Tuning a nanobody against a putative transcriptional regulator

The target is a putative transcriptional regulatory protein from Actinomycetes, or possibly one domain of it. Its site is mostly helical, mixing hydrophobic and charged side chains beside a short stretch of loop.

Target sequence: MATQIAKALLDAPDFIRLGLMLALERRPTEPRARTMFLQVRAQAFGQLVENFREFTPGLTDAHAHQVATYAMAGADGLFIAKEVGGDAVDLVALFELHARAIYDMARRFVEERKKR

Starting nanobody: QVQLQESGGGLVQAGGSLRLSCAVSGSSINNLKMDWYRQAPGKQRELVASLAGNGSTNYADSVKGRFTITRDNAKNTVYLQMNSLKPEDTAVYYCHAKQYGLGFSYRVTHYWGQGTQVTVSS

Backbone model:
Amino acid sequence: MATQIAKALLDAPDFIRLGLMLALERRPTEPRARTMFLQVRAQAFGQLVENFREFTPGLTDAHAHQVATYAMAGADGLFIAKEVGGDAVDLVALFELHARAIYDMARRFVEERKKR
Amino acid sequence: QVQLQESGGGLVQAGGSLRLSCAVSGSSINNLKMDWYRQAPGKQRELVASLAGNGSTNYADSVKGRFTITRDNAKNTVYLQMNSLKPEDTAVYYCHAKQYGLGFSYRVTHYWGQGTQVTVSS
């Protein structure tokens, strides 16, 4: 139930906006919402690592973490780009490009290991 | 969204060959884990072959050495080449795809084709 709720919340743009603001603007006493956001992100990260290992057999633990880190960072950055750029930013097209780049990176890591 | 359409099934004599096709629309097959399943009458659906995103393949023991899963990126199509067919291979064959989301949810979504009948006579 918690994992399913986390996945649904991550599809909600308002949750991402608030969570990123709370993560970046530190306070002397952090609100519980920040802790909840970080926990949701940690669960999403774990799921993403597992997804990359299944999609790309032979990916090392280290490379799976790197790919997942870039994937989450890129999604956050594209969200920010849309918030800043408004209608000038085609978020759907950019997420399609992002997916292609991330999947290519995962495949390349495995190909490089085979050549060693 | 992602849609899968199988073709190439039919009636074939034991020892013969067939090639099944699965045309994919709505996503690039490079971004999907593609599988073939089959279901014989009165049996549970079983995995036959899988093709991971990096091209790695896996096969059920009952079909190893006889069946080959491949893809054609230009046609966005996955194939199952079935050689040395046996009556026991008679089943409805289903194309299956796993889509791994990279949006804010990281959701895994499953897609199924409608199936194509393969019948192997003695």

Every structure and outcome here is computed, and none has been checked by experiment. Numbering runs sequentially along each chain, without an antibody scheme. Each variant makes swaps in the nanobody and is compared with the baseline, the best design up to that point.

1. The first variant swaps Leu32 to Ser in CDR1 and Tyr100 to Leu in CDR3. Leu32 only grazes target Phe55, while Tyr100 lies against target Asn51, Glu54 and Phe55 and hydrogen-bonds to Glu54. The modelled interface improves, and both swaps enter the baseline. Ser32 makes no lasting contact. Leu100 gives up Glu54 but reaches target Leu48 and Phe52, keeping a backbone hydrogen bond to target Tyr103. Binder Asn31 also gains a hydrogen bond to target Arg107. A better hydrophobic fit is plausible, though neither swap is tested alone.

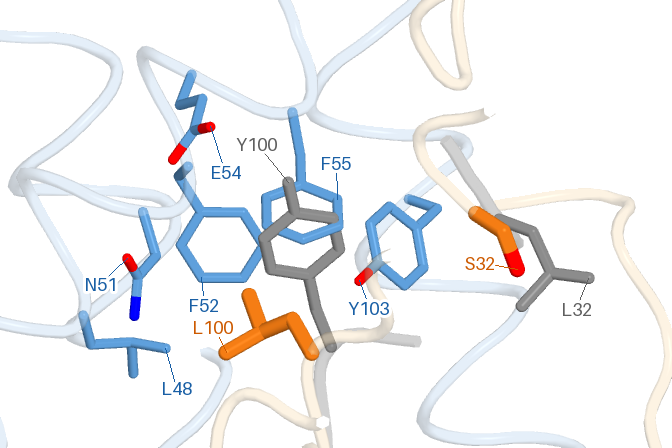
Tyr100 to Leu and Leu32 to Ser near target Leu48, Phe52 and Phe55, with old side chains gray, new ones orange and target residues blue. Dashes in these pictures mark polar contacts in a single prediction; only those that persist from model to model count as bonds in the text.

2. Ala52 to Thr in CDR2 is paired with Leu100 to Val. Ala52 rests on target Pro57, and Leu100 sits among target Leu48, Asn51, Phe52 and Phe55. This variant underperforms badly in silico, with no reliable binding arrangement. Both new side chains branch close to the backbone and might fit poorly, but their effects cannot be separated here.

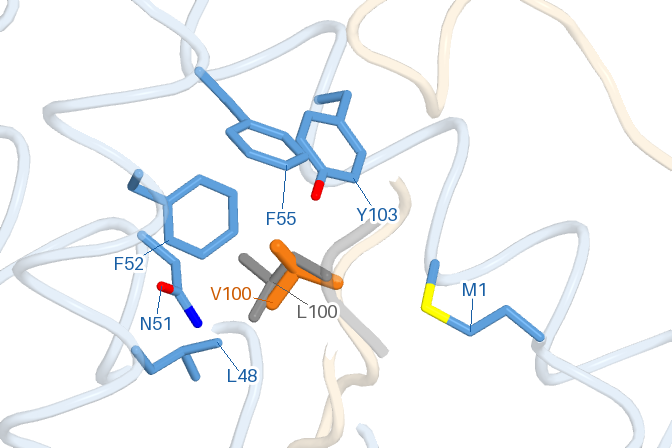
Leu100 to Val beside target Leu48, Asn51, Phe52 and Phe55.

3. Leu100 to Val now comes alone, at the same cluster of target residues. It is predicted to diminish binding sharply, again leaving the complex uncertain. This swap therefore suffices to explain the previous result. Valine is hydrophobic too, but probably too short to fill leucine's space.

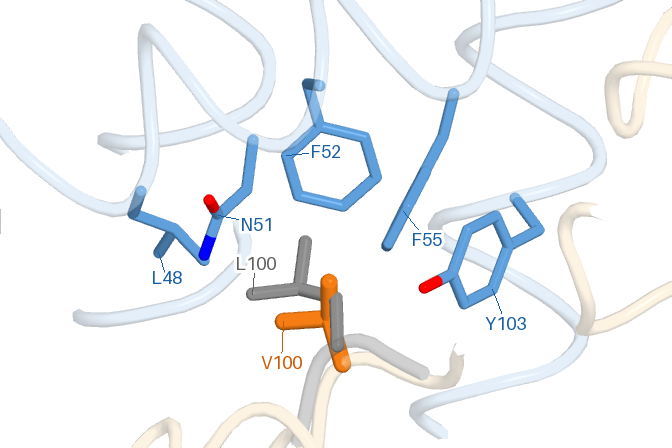
Leu100 to Val on its own, with target Leu48, Phe52, Phe55 and Tyr103.

4. This variant swaps Lys33 to Gly in CDR1 and Gly101 to Arg in CDR3. Lys33 leans on target Glu54 and Phe55, and Gly101 just brushes target Ile5. The modelled interface deteriorates severely, and no dependable placement emerges. Lost packing at 33 or a bulky charge at 101 could be responsible.

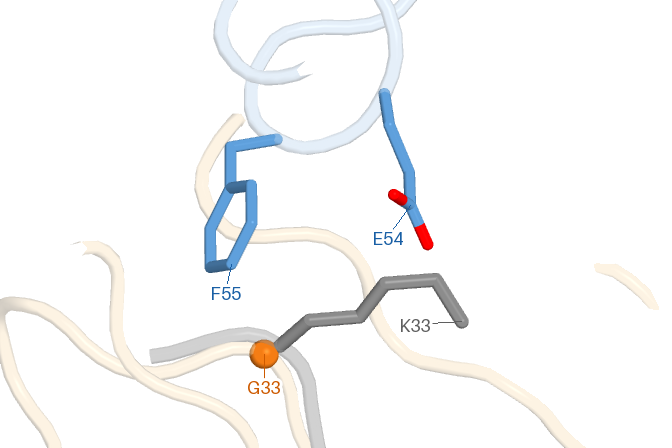
Lys33 to Gly near target Glu54 and Phe55, with the variant laid onto the earlier design's pose.

5. Asn54 to Phe in CDR2 accompanies Phe104 to Lys in CDR3. Asn54 touches target Thr56 and Arg107 and hydrogen-bonds to the backbone of target Pro57. Phe104 nestles among target Leu9, Ile16, Ala75, Asp76 and Phe79. The pair underperforms heavily in silico and yields no trustworthy complex. Putting a charge in a largely nonpolar pocket is likely costly, as may be removing the amide at 54.

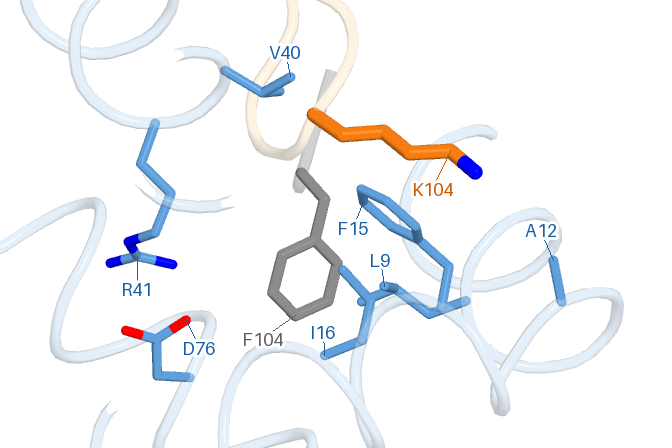
Phe104 to Lys with target Leu9, Phe15, Ile16 and Asp76.

6. Here the swaps are Asn31 to Ser in CDR1 and Phe104 to Trp. Asn31 lies on target Tyr103 and hydrogen-bonds to target Arg107, while Phe104 occupies its pocket. Predicted binding diminishes greatly. Ser31 retains Tyr103 but loses the bond, and binder Leu102 slips off that tyrosine. Trp104 still packs in the pocket and adds a hydrogen bond to the backbone of target Ala75. The lost contacts may outweigh this gain, although neither swap can be singled out.

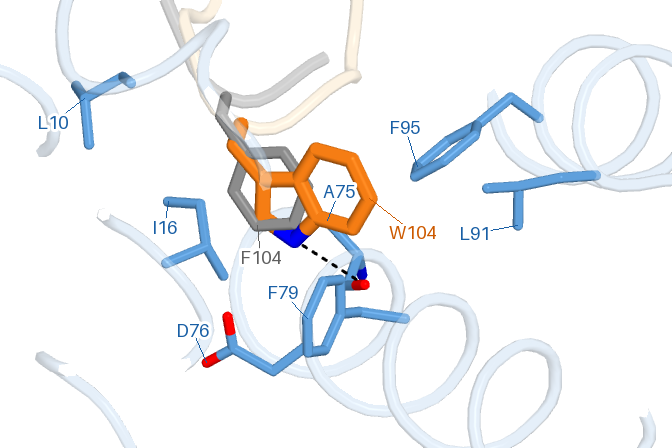
Phe104 to Trp among target Leu10, Ile16, Ala75, Phe79 and Phe95.

7. Asn31 to Phe alone replaces the residue that meets target Tyr103 and Arg107. The modelled interface deteriorates, though less drastically. The ring contacts target Arg100 and Tyr103 but cannot hydrogen-bond to Arg107, suggesting that the polar link is worth more than extra packing.

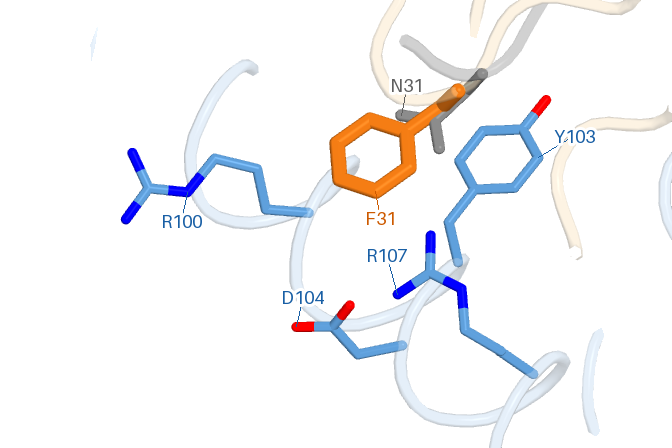
Asn31 to Phe near target Arg100, Tyr103 and Arg107.

8. Two CDR3 neighbors change, Gln99 to Glu and Leu100 to Phe. Gln99 touches target Met1, and Leu100 fills the patch around target Phe52. The variant underperforms by a wide margin in silico. Glu99 still meets Met1. Phe100 keeps leucine's packing partners, but its backbone bond to target Tyr103 gives way to simple contact, and binder Phe104 loses target Phe79. The larger ring may displace the loop, or the new charge may be unfavorable.

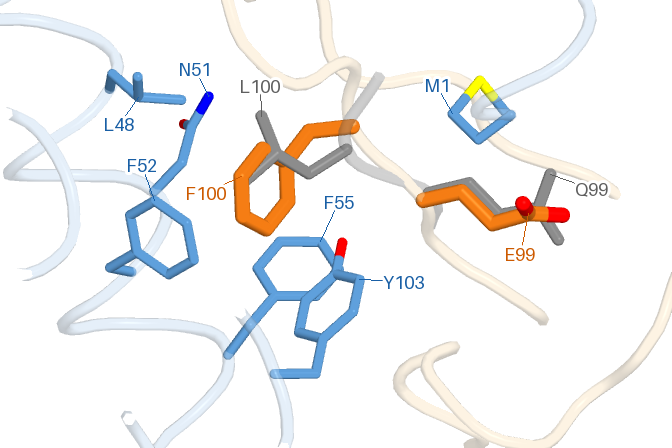
Leu100 to Phe and Gln99 to Glu, with target Met1, Phe52, Phe55 and Tyr103.

9. Leu102 to Ser alters a CDR3 residue lodged against target Phe52, Ala99, Ile102 and Tyr103. This single swap is predicted to diminish binding steeply. Serine touches only target Phe95, and binder Tyr106 trades target Met72 for Phe52 and Ala71. A small polar side chain apparently leaves this hydrophobic hollow underfilled.

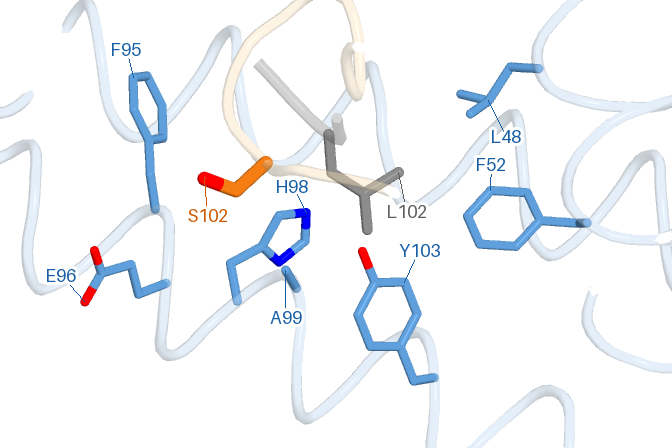
Leu102 to Ser beside target Phe52, Phe95, Ala99 and Tyr103.

10. Leu100 to Pro changes both the side chain that meets target Leu48 and Phe52 and the backbone that bonds to target Tyr103. The modelled interface deteriorates dramatically, with no convincing docked position. Proline has less reach, lacks a backbone NH and restricts the loop's shape, any of which could matter.

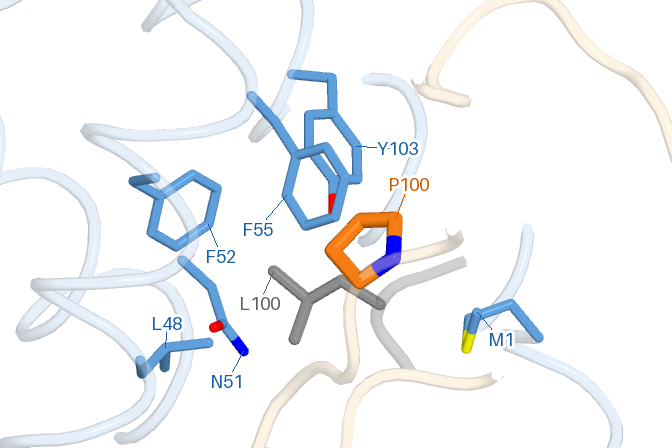
Leu100 to Pro near target Leu48, Phe52, Phe55 and Tyr103.

11. Lys33 to Leu replaces the side chain resting on target Glu54 and Phe55. It outperforms the baseline in silico and is carried forward. Leucine touches the same residues, so the contacts alone do not explain the gain. Lysine forms no salt bridge here, and an uncharged side chain may simply cover the phenylalanine more favorably.

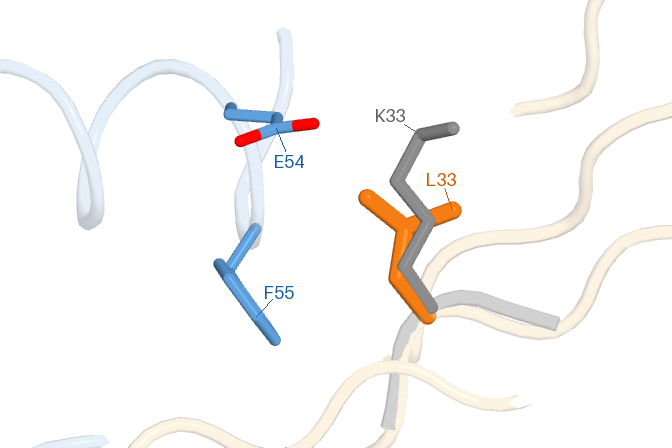
Lys33 to Leu against target Glu54 and Phe55.

12. Leu100 to Val is combined with Phe104 to Leu. Leu100 still occupies its cluster, and Phe104 in this baseline contacts target Leu10, Ile16, Ala75, Phe79 and Phe95. The combination is predicted to diminish binding severely, and the nanobody finds no credible placement. Valine already had this effect alone, so little can be concluded about leucine at 104.

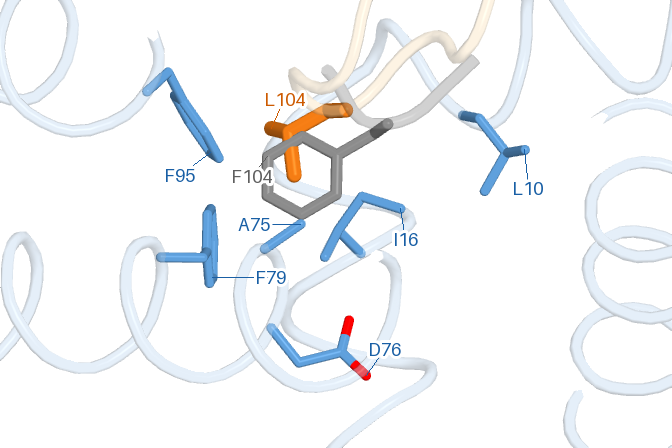
Phe104 to Leu among target Leu10, Ile16, Phe79 and Phe95.

13. The swaps are Asn54 to Ile and, in the nanobody's CDR3, Arg107 to Phe. Asn54 bonds to the backbone of target Pro57, and binder Arg107 touches target Lys7 and forms a salt bridge with target Asp11. The modelled interface deteriorates markedly. Ile54 packs against target Thr56, Pro57, Arg107 and Val110 without the hydrogen bond, and Phe107 keeps only Lys7. Binder Asn31 also loses its bond to target Arg107. Nonpolar contact seems a poor substitute for these polar links taken together.

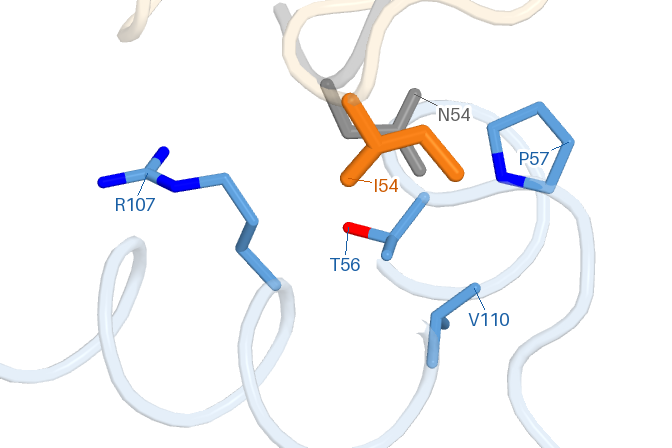
Asn54 to Ile with target Thr56, Pro57, Arg107 and Val110.

14. Leu100 to Ser joins binder Arg107 to Gln, changing the residues that meet target Phe52 and Asp11, respectively. In silico, the variant underperforms substantially, and the nanobody shifts on the target. Ser100 hydrogen-bonds to target Asn51 but abandons Leu48 and Phe52, while Gln107 holds no stable contact. Binder Phe104 also loses target Ala75 and Phe79. Reduced hydrophobic packing and the missing salt bridge may both contribute.

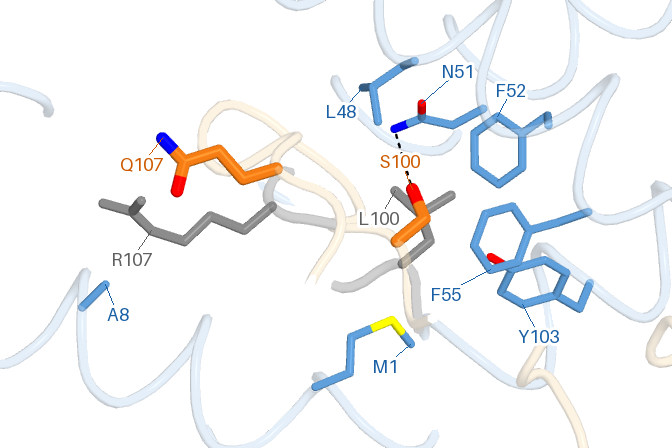
Leu100 to Ser and binder Arg107 to Gln, with target Leu48, Asn51, Phe52 and Phe55.

15. Gly53 to Asn in CDR2 comes with Ser105 to Gly in CDR3. Gly53 lightly skims target Phe55 and Arg107, while Ser105 touches target Lys7 and hydrogen-bonds to target Asp11. The pair is predicted to boost binding and becomes the baseline. Asn53 makes a backbone-to-backbone hydrogen bond with target Phe55 and also bonds to target Thr56. Gly105 engages Asp11 through its backbone, and binder Tyr106 gains target Leu10. Firmer CDR2 attachment or a more pliable CDR3 could explain the gain.

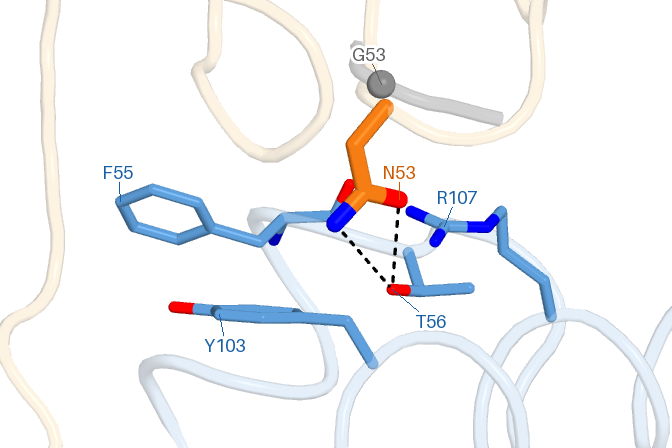
Gly53 to Asn beside target Phe55, Thr56, Tyr103 and Arg107.

16. Asn31 to Phe is paired with Leu102 to Val. Asn31 bonds to target Arg107, and Leu102 sits against target Phe52, Ala99, Ile102 and Tyr103. The variant underperforms greatly in silico, with no well-defined complex. Phe31 alone did less harm on an earlier baseline, hinting that shortening residue 102 adds to the loss.

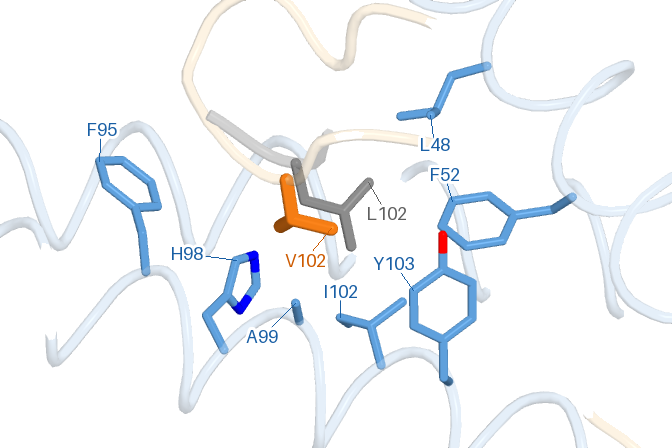
Leu102 to Val near target Phe52, Ala99, Ile102 and Tyr103.

The best design is variant 15, carrying Leu32 to Ser, Lys33 to Leu, Gly53 to Asn, Tyr100 to Leu and Ser105 to Gly. It far outperforms the starting nanobody in silico, and its interface is predicted with confidence.

Final nanobody: QVQLQESGGGLVQAGGSLRLSCAVSGSSINNSLMDWYRQAPGKQRELVASLANNGSTNYADSVKGRFTITRDNAKNTVYLQMNSLKPEDTAVYYCHAKQLGLGFGYRVTHYWGQGTQVTVSS

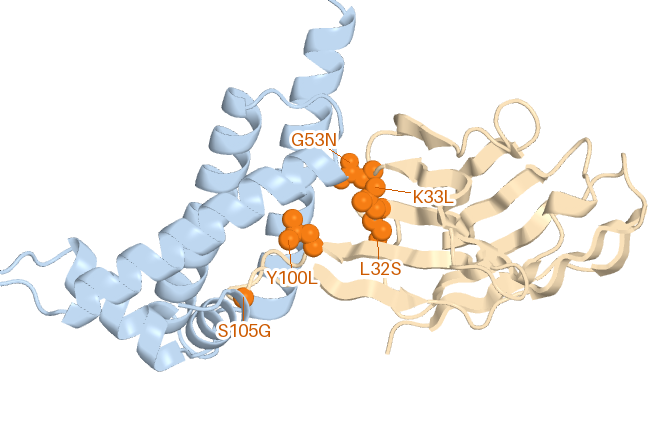
The final complex, with the target pale blue, the nanobody pale orange and side chains that differ from the start as orange spheres.

The predictions favor a binder whose CDR3 fits closely into the target's hydrophobic surface. Leucine suits position 100, against target Leu48, Phe52 and Phe55, and position 102, against target Phe52, Ala99, Ile102 and Tyr103. Binder Phe104 meets target Ala75, Phe79 and Phe95, although its replacements appear only in paired swaps. Binder Tyr106, never varied, covers target Leu10, Leu48 and Met72. In CDR1, leucine is preferred to lysine at 33, over target Phe55.

Around this core, the models favor polar partners: binder Asn31 for target Arg107, Asn53 and Asn54 for the target backbone from Phe55 to Pro57, Lys98 for target Glu54, and the Gly105 backbone and binder Arg107 for target Asp11. They argue against shortening either CDR3 leucine, placing proline at 100, or trading hydrogen bonds and salt bridges for hydrophobic bulk.